A binder at this site on RecO, a DNA repair protein from Bacteroidota, faces a chemically mixed surface. Nonpolar side chains on the target's helices lie among acidic and basic residues, next to a strand with backbone groups available for hydrogen bonding. Covering such a surface means balancing the benefit of burying hydrocarbon against the cost of taking water away from polar groups.

Target sequence: MLHKTQGVVFRFTKYGETSIIVTIFTTLFGIQSYIVNGVRSKSLKSKIALYQPLTLLDLVVYYKENASIKRIKELKCLHPYQTVTSDIRKSSIAMFIAEILNKTVKEESHAQELCDFIITSMIILDTHEKTENFHLIFLLKLSRYLGFGAQFVNEVLGGRFTDEAIEKIIDQLIKADYTDVISMTIAQRREILELLVSFYADHVETIGELKSLAVLREIVS

Starting design, a 67-residue minibinder: SNEEVVEKLKEEYEKLKKIYEEKGEENTDAQNVFTFLQRVVKWDLTSDKAIREFDIFLKILDKILNQ

All structures were computed, and each mutation's effect on binding was likewise calculated rather than measured. Each round mutated the working design, meaning the best binder so far, and was compared with it.

## Round 1: Q31E and N32L

Q31E and N32L altered neighbors in binder helix 2. Q31 had touched target F12 and N32 target M95, each hydrogen bonding to its partner's backbone. The pair was expected to reduce affinity greatly, and the starting design was kept. The model could not place the variant reliably, leaving no contacts to interpret. Disrupted backbone hydrogen bonds were a possible cause, but neither mutation could be blamed individually.

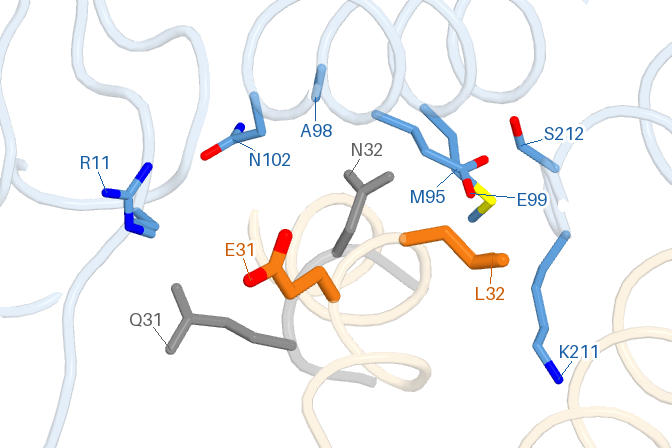
Q31E and N32L near target R11, M95, E99 and N102, with old side chains in gray, new ones in orange and target residues in blue. These views use one predicted model apiece and draw its polar contacts as dashes; the discussion ignores those that don't recur across predictions.

## Round 2: N32I and W43M

N32I replaced the asparagine bonded to the backbone of target M95, while W43M changed a loop residue lying against target S86 and I88. The variant outperformed the start by a wide margin in silico and became the working design.

I32 contacted target P53, M95, A98, E99 and N102. M43 lay along target S86, D87 and I88, and binder F57 gained contact with target S92. Isoleucine may have filled a partly nonpolar hollow better than an amide, and flexible methionine may have followed the target's surface better than a rigid indole. Their contributions were not separated.

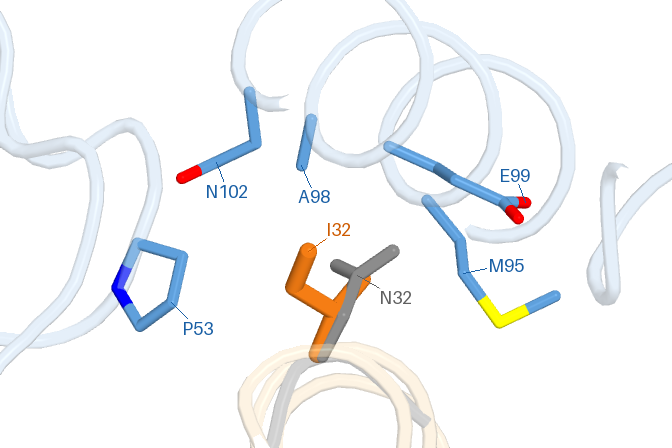
N32I among target P53, M95, A98, E99 and N102.

## Round 3: E53V

In binder helix 3, E53V replaced a glutamate resting against target I88 and I219. The mutation was predicted to stabilize the complex and was carried forward with N32I and W43M.

V53 touched target I88 and E218. Binder K49 gained a hydrogen bond to the backbone of target I219, and binder R52 settled against target E218, although binder I32 and I60 lost contact with target M95 and V215, respectively. Valine probably spared the cost of holding a carboxylate beside nonpolar side chains and near the acidic target E218.

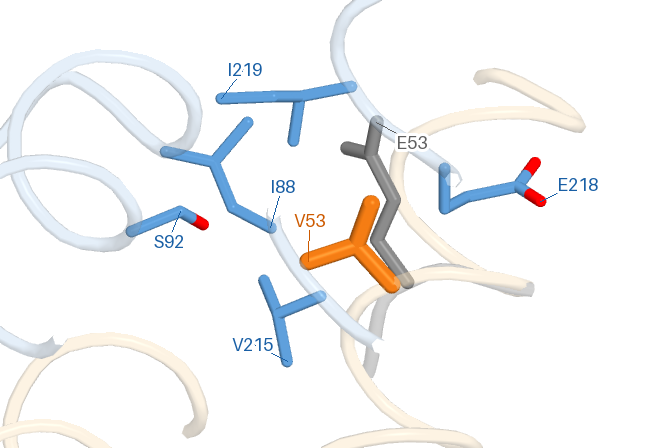
E53V beside target I88, V215, E218 and I219.

## Round 4: T35S and I56H

T35S shortened a helix 2 residue that hydrogen bonded to target Q52 and touched P53. I56H changed a helix 3 residue spanning target A214, V215 and E218. Predicted affinity was essentially unchanged, and neither was adopted. S35 kept both interactions, suggesting that a hydroxyl sufficed, while H56 still reached target V215 and E218 but left A214.

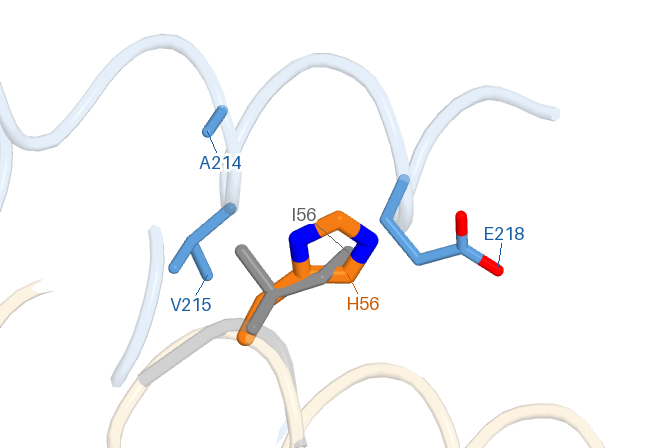
I56H facing target A214, V215 and E218.

## Round 5: A50Y

A50Y put an aromatic ring in helix 3, where alanine had only grazed target I88. The variant performed comparably in silico and was set aside. Y50 reached target I88, R89 and I219, and binder L45 gained contact with target I88, while binder R52 no longer rested against target E218. The added coverage brought no evident benefit, perhaps because it lay at the rim of the interface.

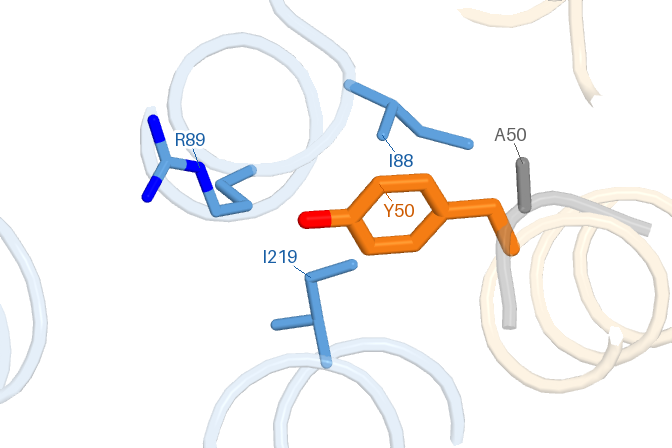
A50Y near target I88, R89 and I219.

## Round 6: I60E

I60E introduced an acid in helix 3, where isoleucine had leaned on target K211. By the model, the variant was about as likely to bind, so I60 stayed. E60 touched target A214 instead, and the salt bridge between binder K63 and target E209 disappeared. The position apparently did not require a purely nonpolar side chain.

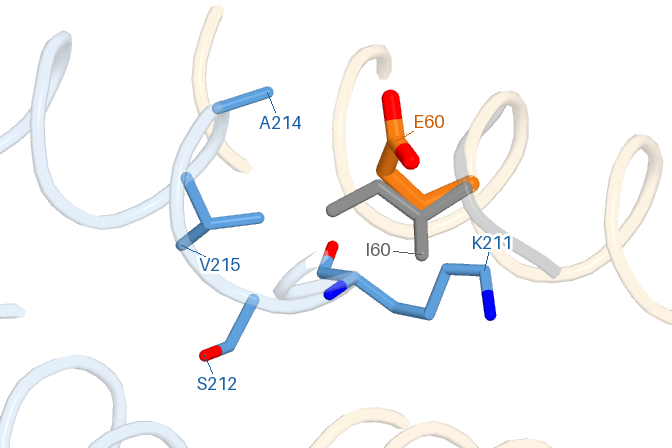
I60E alongside target K211, S212, A214 and V215.

## Round 7: D29E and K63T

D29E lengthened a helix 2 acid that formed salt bridges with target K103 and K211 while lying near E99. K63T removed the helix 3 lysine paired with target E209. Together they were expected to preserve affinity, and the working design stood. E29 retained both bridges and remained close to target E99, whereas T63 had no persistent partner. The bridge from position 63 seemed dispensable, as solvent-exposed ion pairs often are.

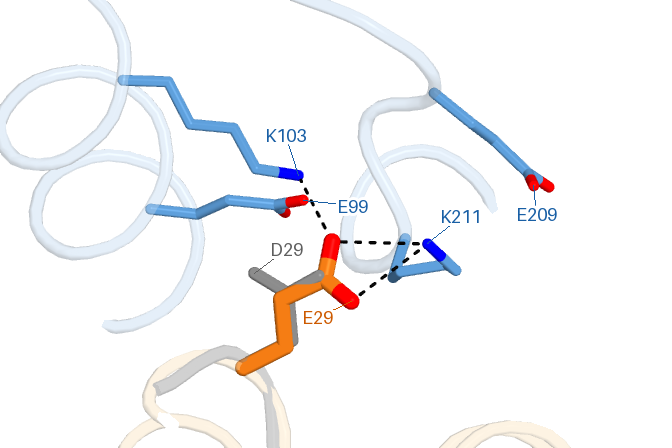
D29E amid target E99, K103, E209 and K211.

## Round 8: I56A

I56A trimmed the helix 3 side chain covering target A214, V215 and E218. The predicted stability of the complex hardly moved, and the mutation was not kept. A56 touched only target V215, but binder I32, V53 and I60 gained contacts with target M95, I219 and A214, respectively. Either these adjustments compensated or bulk at position 56 mattered little.

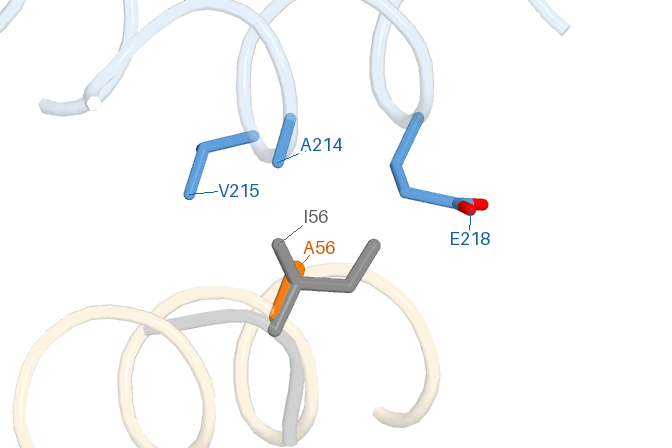
I56A opposite target A214, V215 and E218.

## Round 9: R39Q and K63E

R39Q neutralized a helix 2 residue touching target T85, and K63E reversed the charge paired with target E209. The variant roughly matched the working design in silico and did not replace it. Q39 maintained contact with target T85, which suggested that this interaction needed no positive charge. E63 sat near target E209, a pairing of like charges that the variant appeared to tolerate.

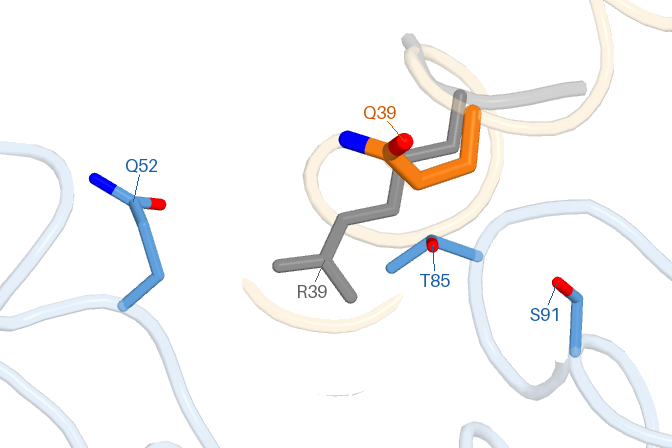
R39Q near target Q52, T85 and S91.

## Round 10: I60H

I60H substituted an imidazole ring for the helix 3 side chain lying against target K211. It was predicted to destabilize the complex and was dropped. H60 nevertheless kept that contact and added a hydrogen bond to the backbone of target K211, so the contacts did not explain the loss. Because glutamate had been tolerated here, the ring's shape or rigidity seemed a likelier cause than polarity alone.

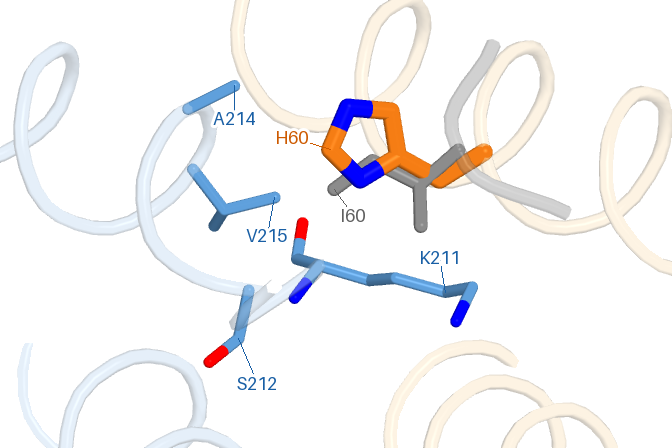
I60H beside target K211, S212, A214 and V215.

## Round 11: K63E

K63E, this time alone, replaced the helix 3 lysine bridging to target E209. No appreciable change in affinity was predicted, and K63 remained. E63 made no lasting contact with the target, and binder D29 lost its salt bridge to target K211. With rounds 7 and 9, this implied that the charge at position 63 contributed little.

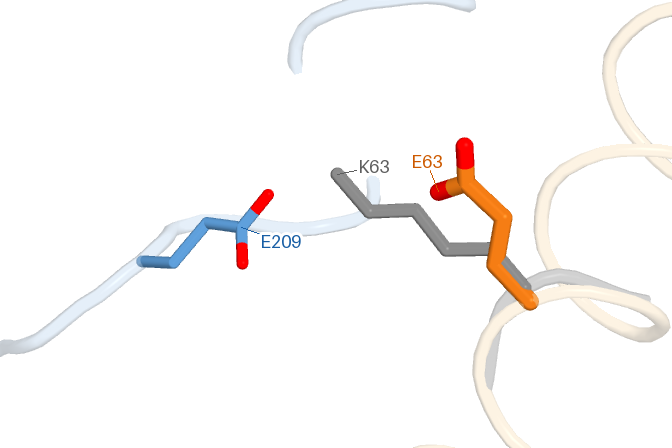
K63E and target E209.

## Round 12: R52K

R52K exchanged basic residues in helix 3, where arginine lay against target E218 and formed a salt bridge with it. The modelled complex was about equally stable, and arginine was retained. K52 reproduced both interactions, although binder K49 lost its hydrogen bond to the backbone of target I219. Either cation appeared adequate.

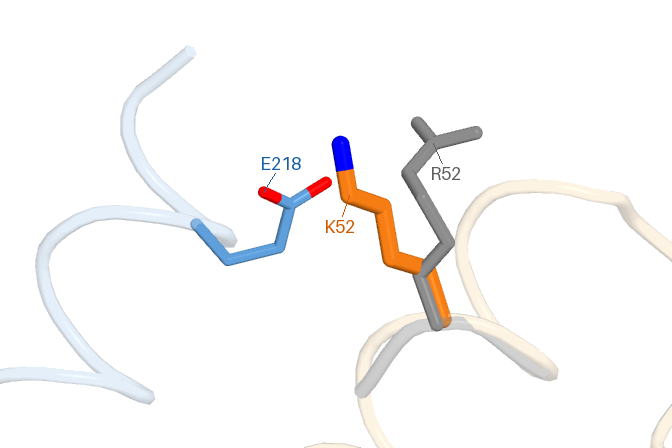
R52K next to target E218.

## Round 13: I64K

Near the end of helix 3, I64K replaced an isoleucine in contact with target K211. The variant was less likely to bind, by the model, and was discarded. K64 brought a positive charge close to target K211 without preserving the packing, and binder D29 also ceased to rest against that lysine. Repulsion and the loss of nonpolar contact with the lysine's methylene chain probably both contributed.

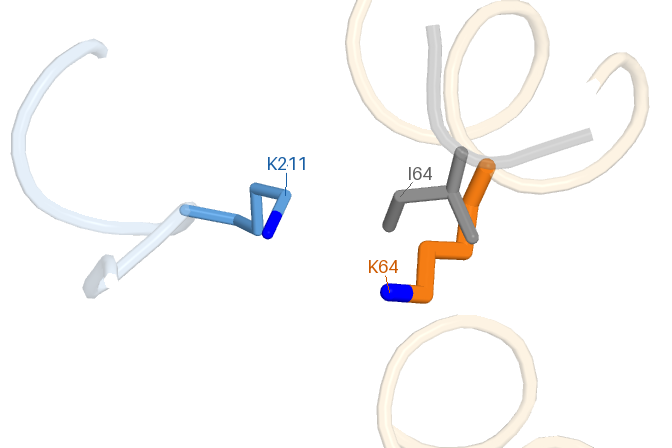
I64K next to target K211.

## Round 14: T28V and T35S

In helix 2, T28V removed the hydroxyl from a residue touching target R11 and N102, and T35S removed the methyl from one engaging target Q52 and P53. The pair was neutral in silico and was not carried forward. V28 contacted only target R11, while S35 again preserved the threonine's interactions. New contacts from binder F36 to target A98 and from binder A50 to target I88 may have offset any loss.

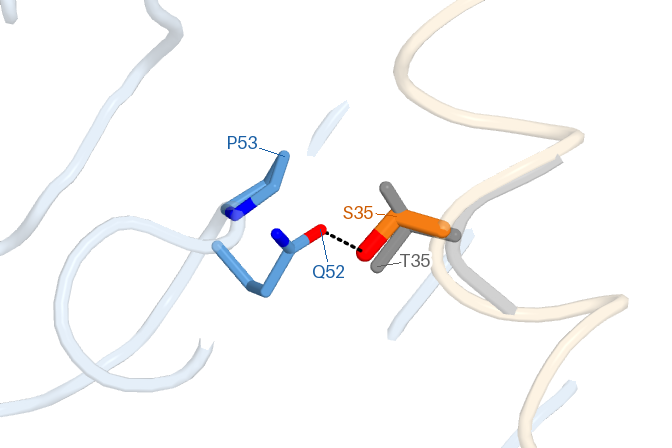
T35S beside target Q52 and P53.

## Round 15: E25K and D29E

E25K reversed the charge of a binder loop residue salt-bridged to target K14, and D29E extended the acid paired with target K103 and K211. Expected affinity stayed about level, leaving the working design unchanged. K25 gave up the bridge and merely brushed target F12, whereas E29 again held both target lysines. The loop's ion pair therefore seemed to be a minor contributor.

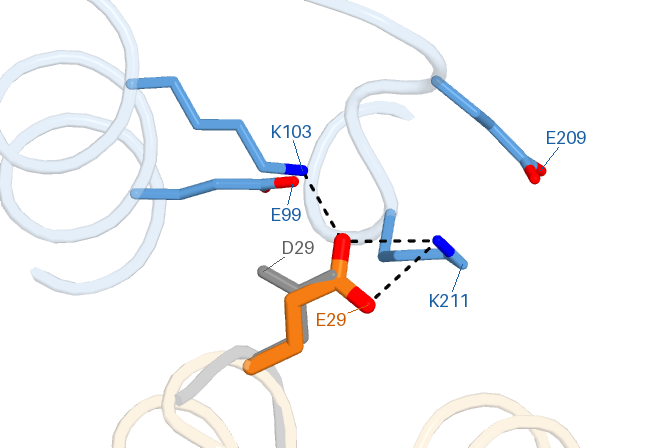
D29E with target E99, K103, E209 and K211.

## Round 16: Q31S

Q31S shortened the helix 2 glutamine that lay against target F12 and hydrogen bonded to its backbone. The mutation was expected to reduce affinity, so Q31 was kept. S31 scarcely reached target F12 and lacked the hydrogen bond, and binder K49 lost its bond to the backbone of target I219. Serine was probably too short to span the gap to the strand. This made Q31E a plausible contributor in round 1, without clearing N32L.

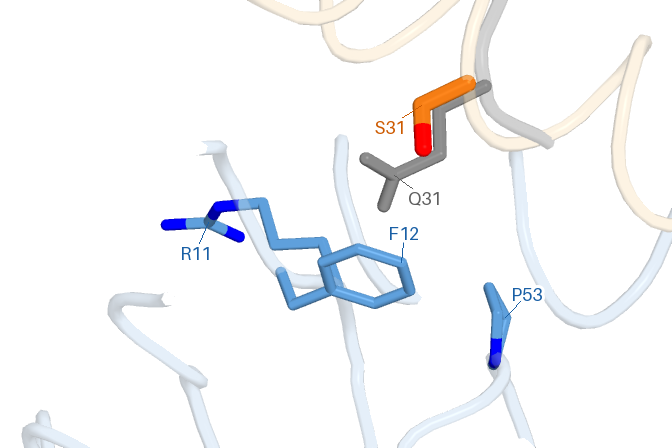
Q31S facing target R11, F12 and P53.

## Round 17: I32Y

I32Y enlarged the helix 2 residue nestled among target P53, A98 and N102. The variant underperformed in silico and was not adopted. Y32 kept those neighbors, added target F10 and E99, and hydrogen bonded to target N102 and the F10 backbone. These gains did not account for the result, though the ring may have crowded a space better suited to isoleucine.

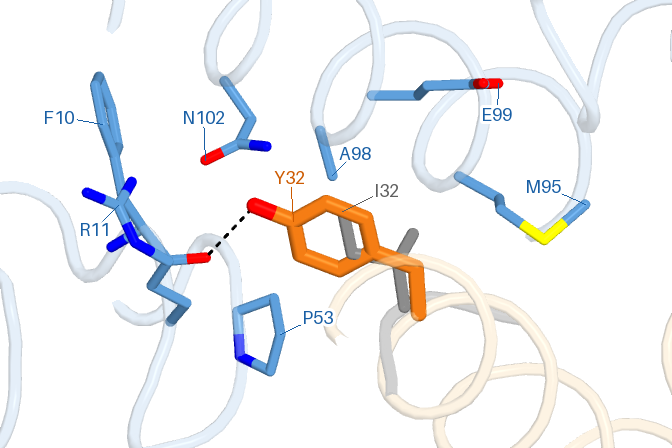
I32Y among target F10, P53, A98, E99 and N102.

## The final design and the target's preferences

The best design overall was that of round 3, which carried N32I, W43M and E53V and far outperformed the start in silico, with a confidently predicted interface.

Final sequence: SNEEVVEKLKEEYEKLKKIYEEKGEENTDAQIVFTFLQRVVKMDLTSDKAIRVFDIFLKILDKILNQ

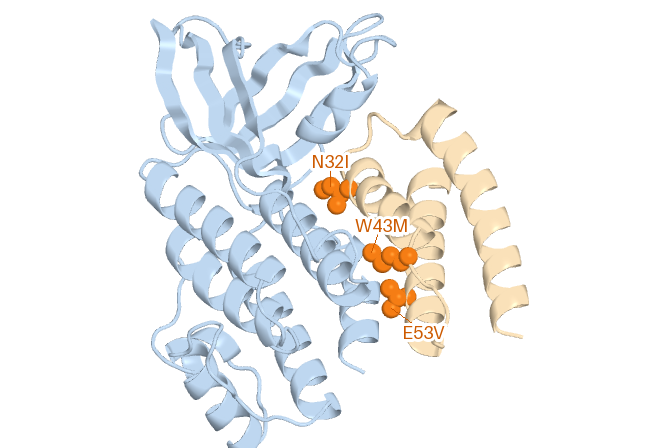
The final complex, with the target in pale blue, the binder in pale orange and the side chains of N32I, W43M and E53V as orange spheres.

Along binder helix 2, the predictions favored glutamine at 31, long enough to bond to the backbone of target F12, and a compact, branched hydrophobe, isoleucine, at 32 against target P53, A98 and N102. Around target I88, they favored valine over glutamate at 53 and supported methionine at 43, though only in company with I32. At 64, nonpolar contact with target K211 was preferred to a positive charge.

Binder V33, F36 and F57 surrounded target M95 in the model but were never mutated, so their importance remained an inference. Either acid served at 29 and either small hydroxyl residue at 35, with other chemistry untested. Binder positions 25, 28, 39, 50, 52, 56 and 63 accepted the substitutions tried, some only as part of a pair.

The predictions disfavored serine at 31, tyrosine at 32, histidine at 60, lysine at 64 and especially Q31E combined with N32L. Overall, they favored nonpolar side chains of fitting size and a well-placed hydrogen bond to the target's strand, while added bulk or extra contacts alone gave no reliable advantage.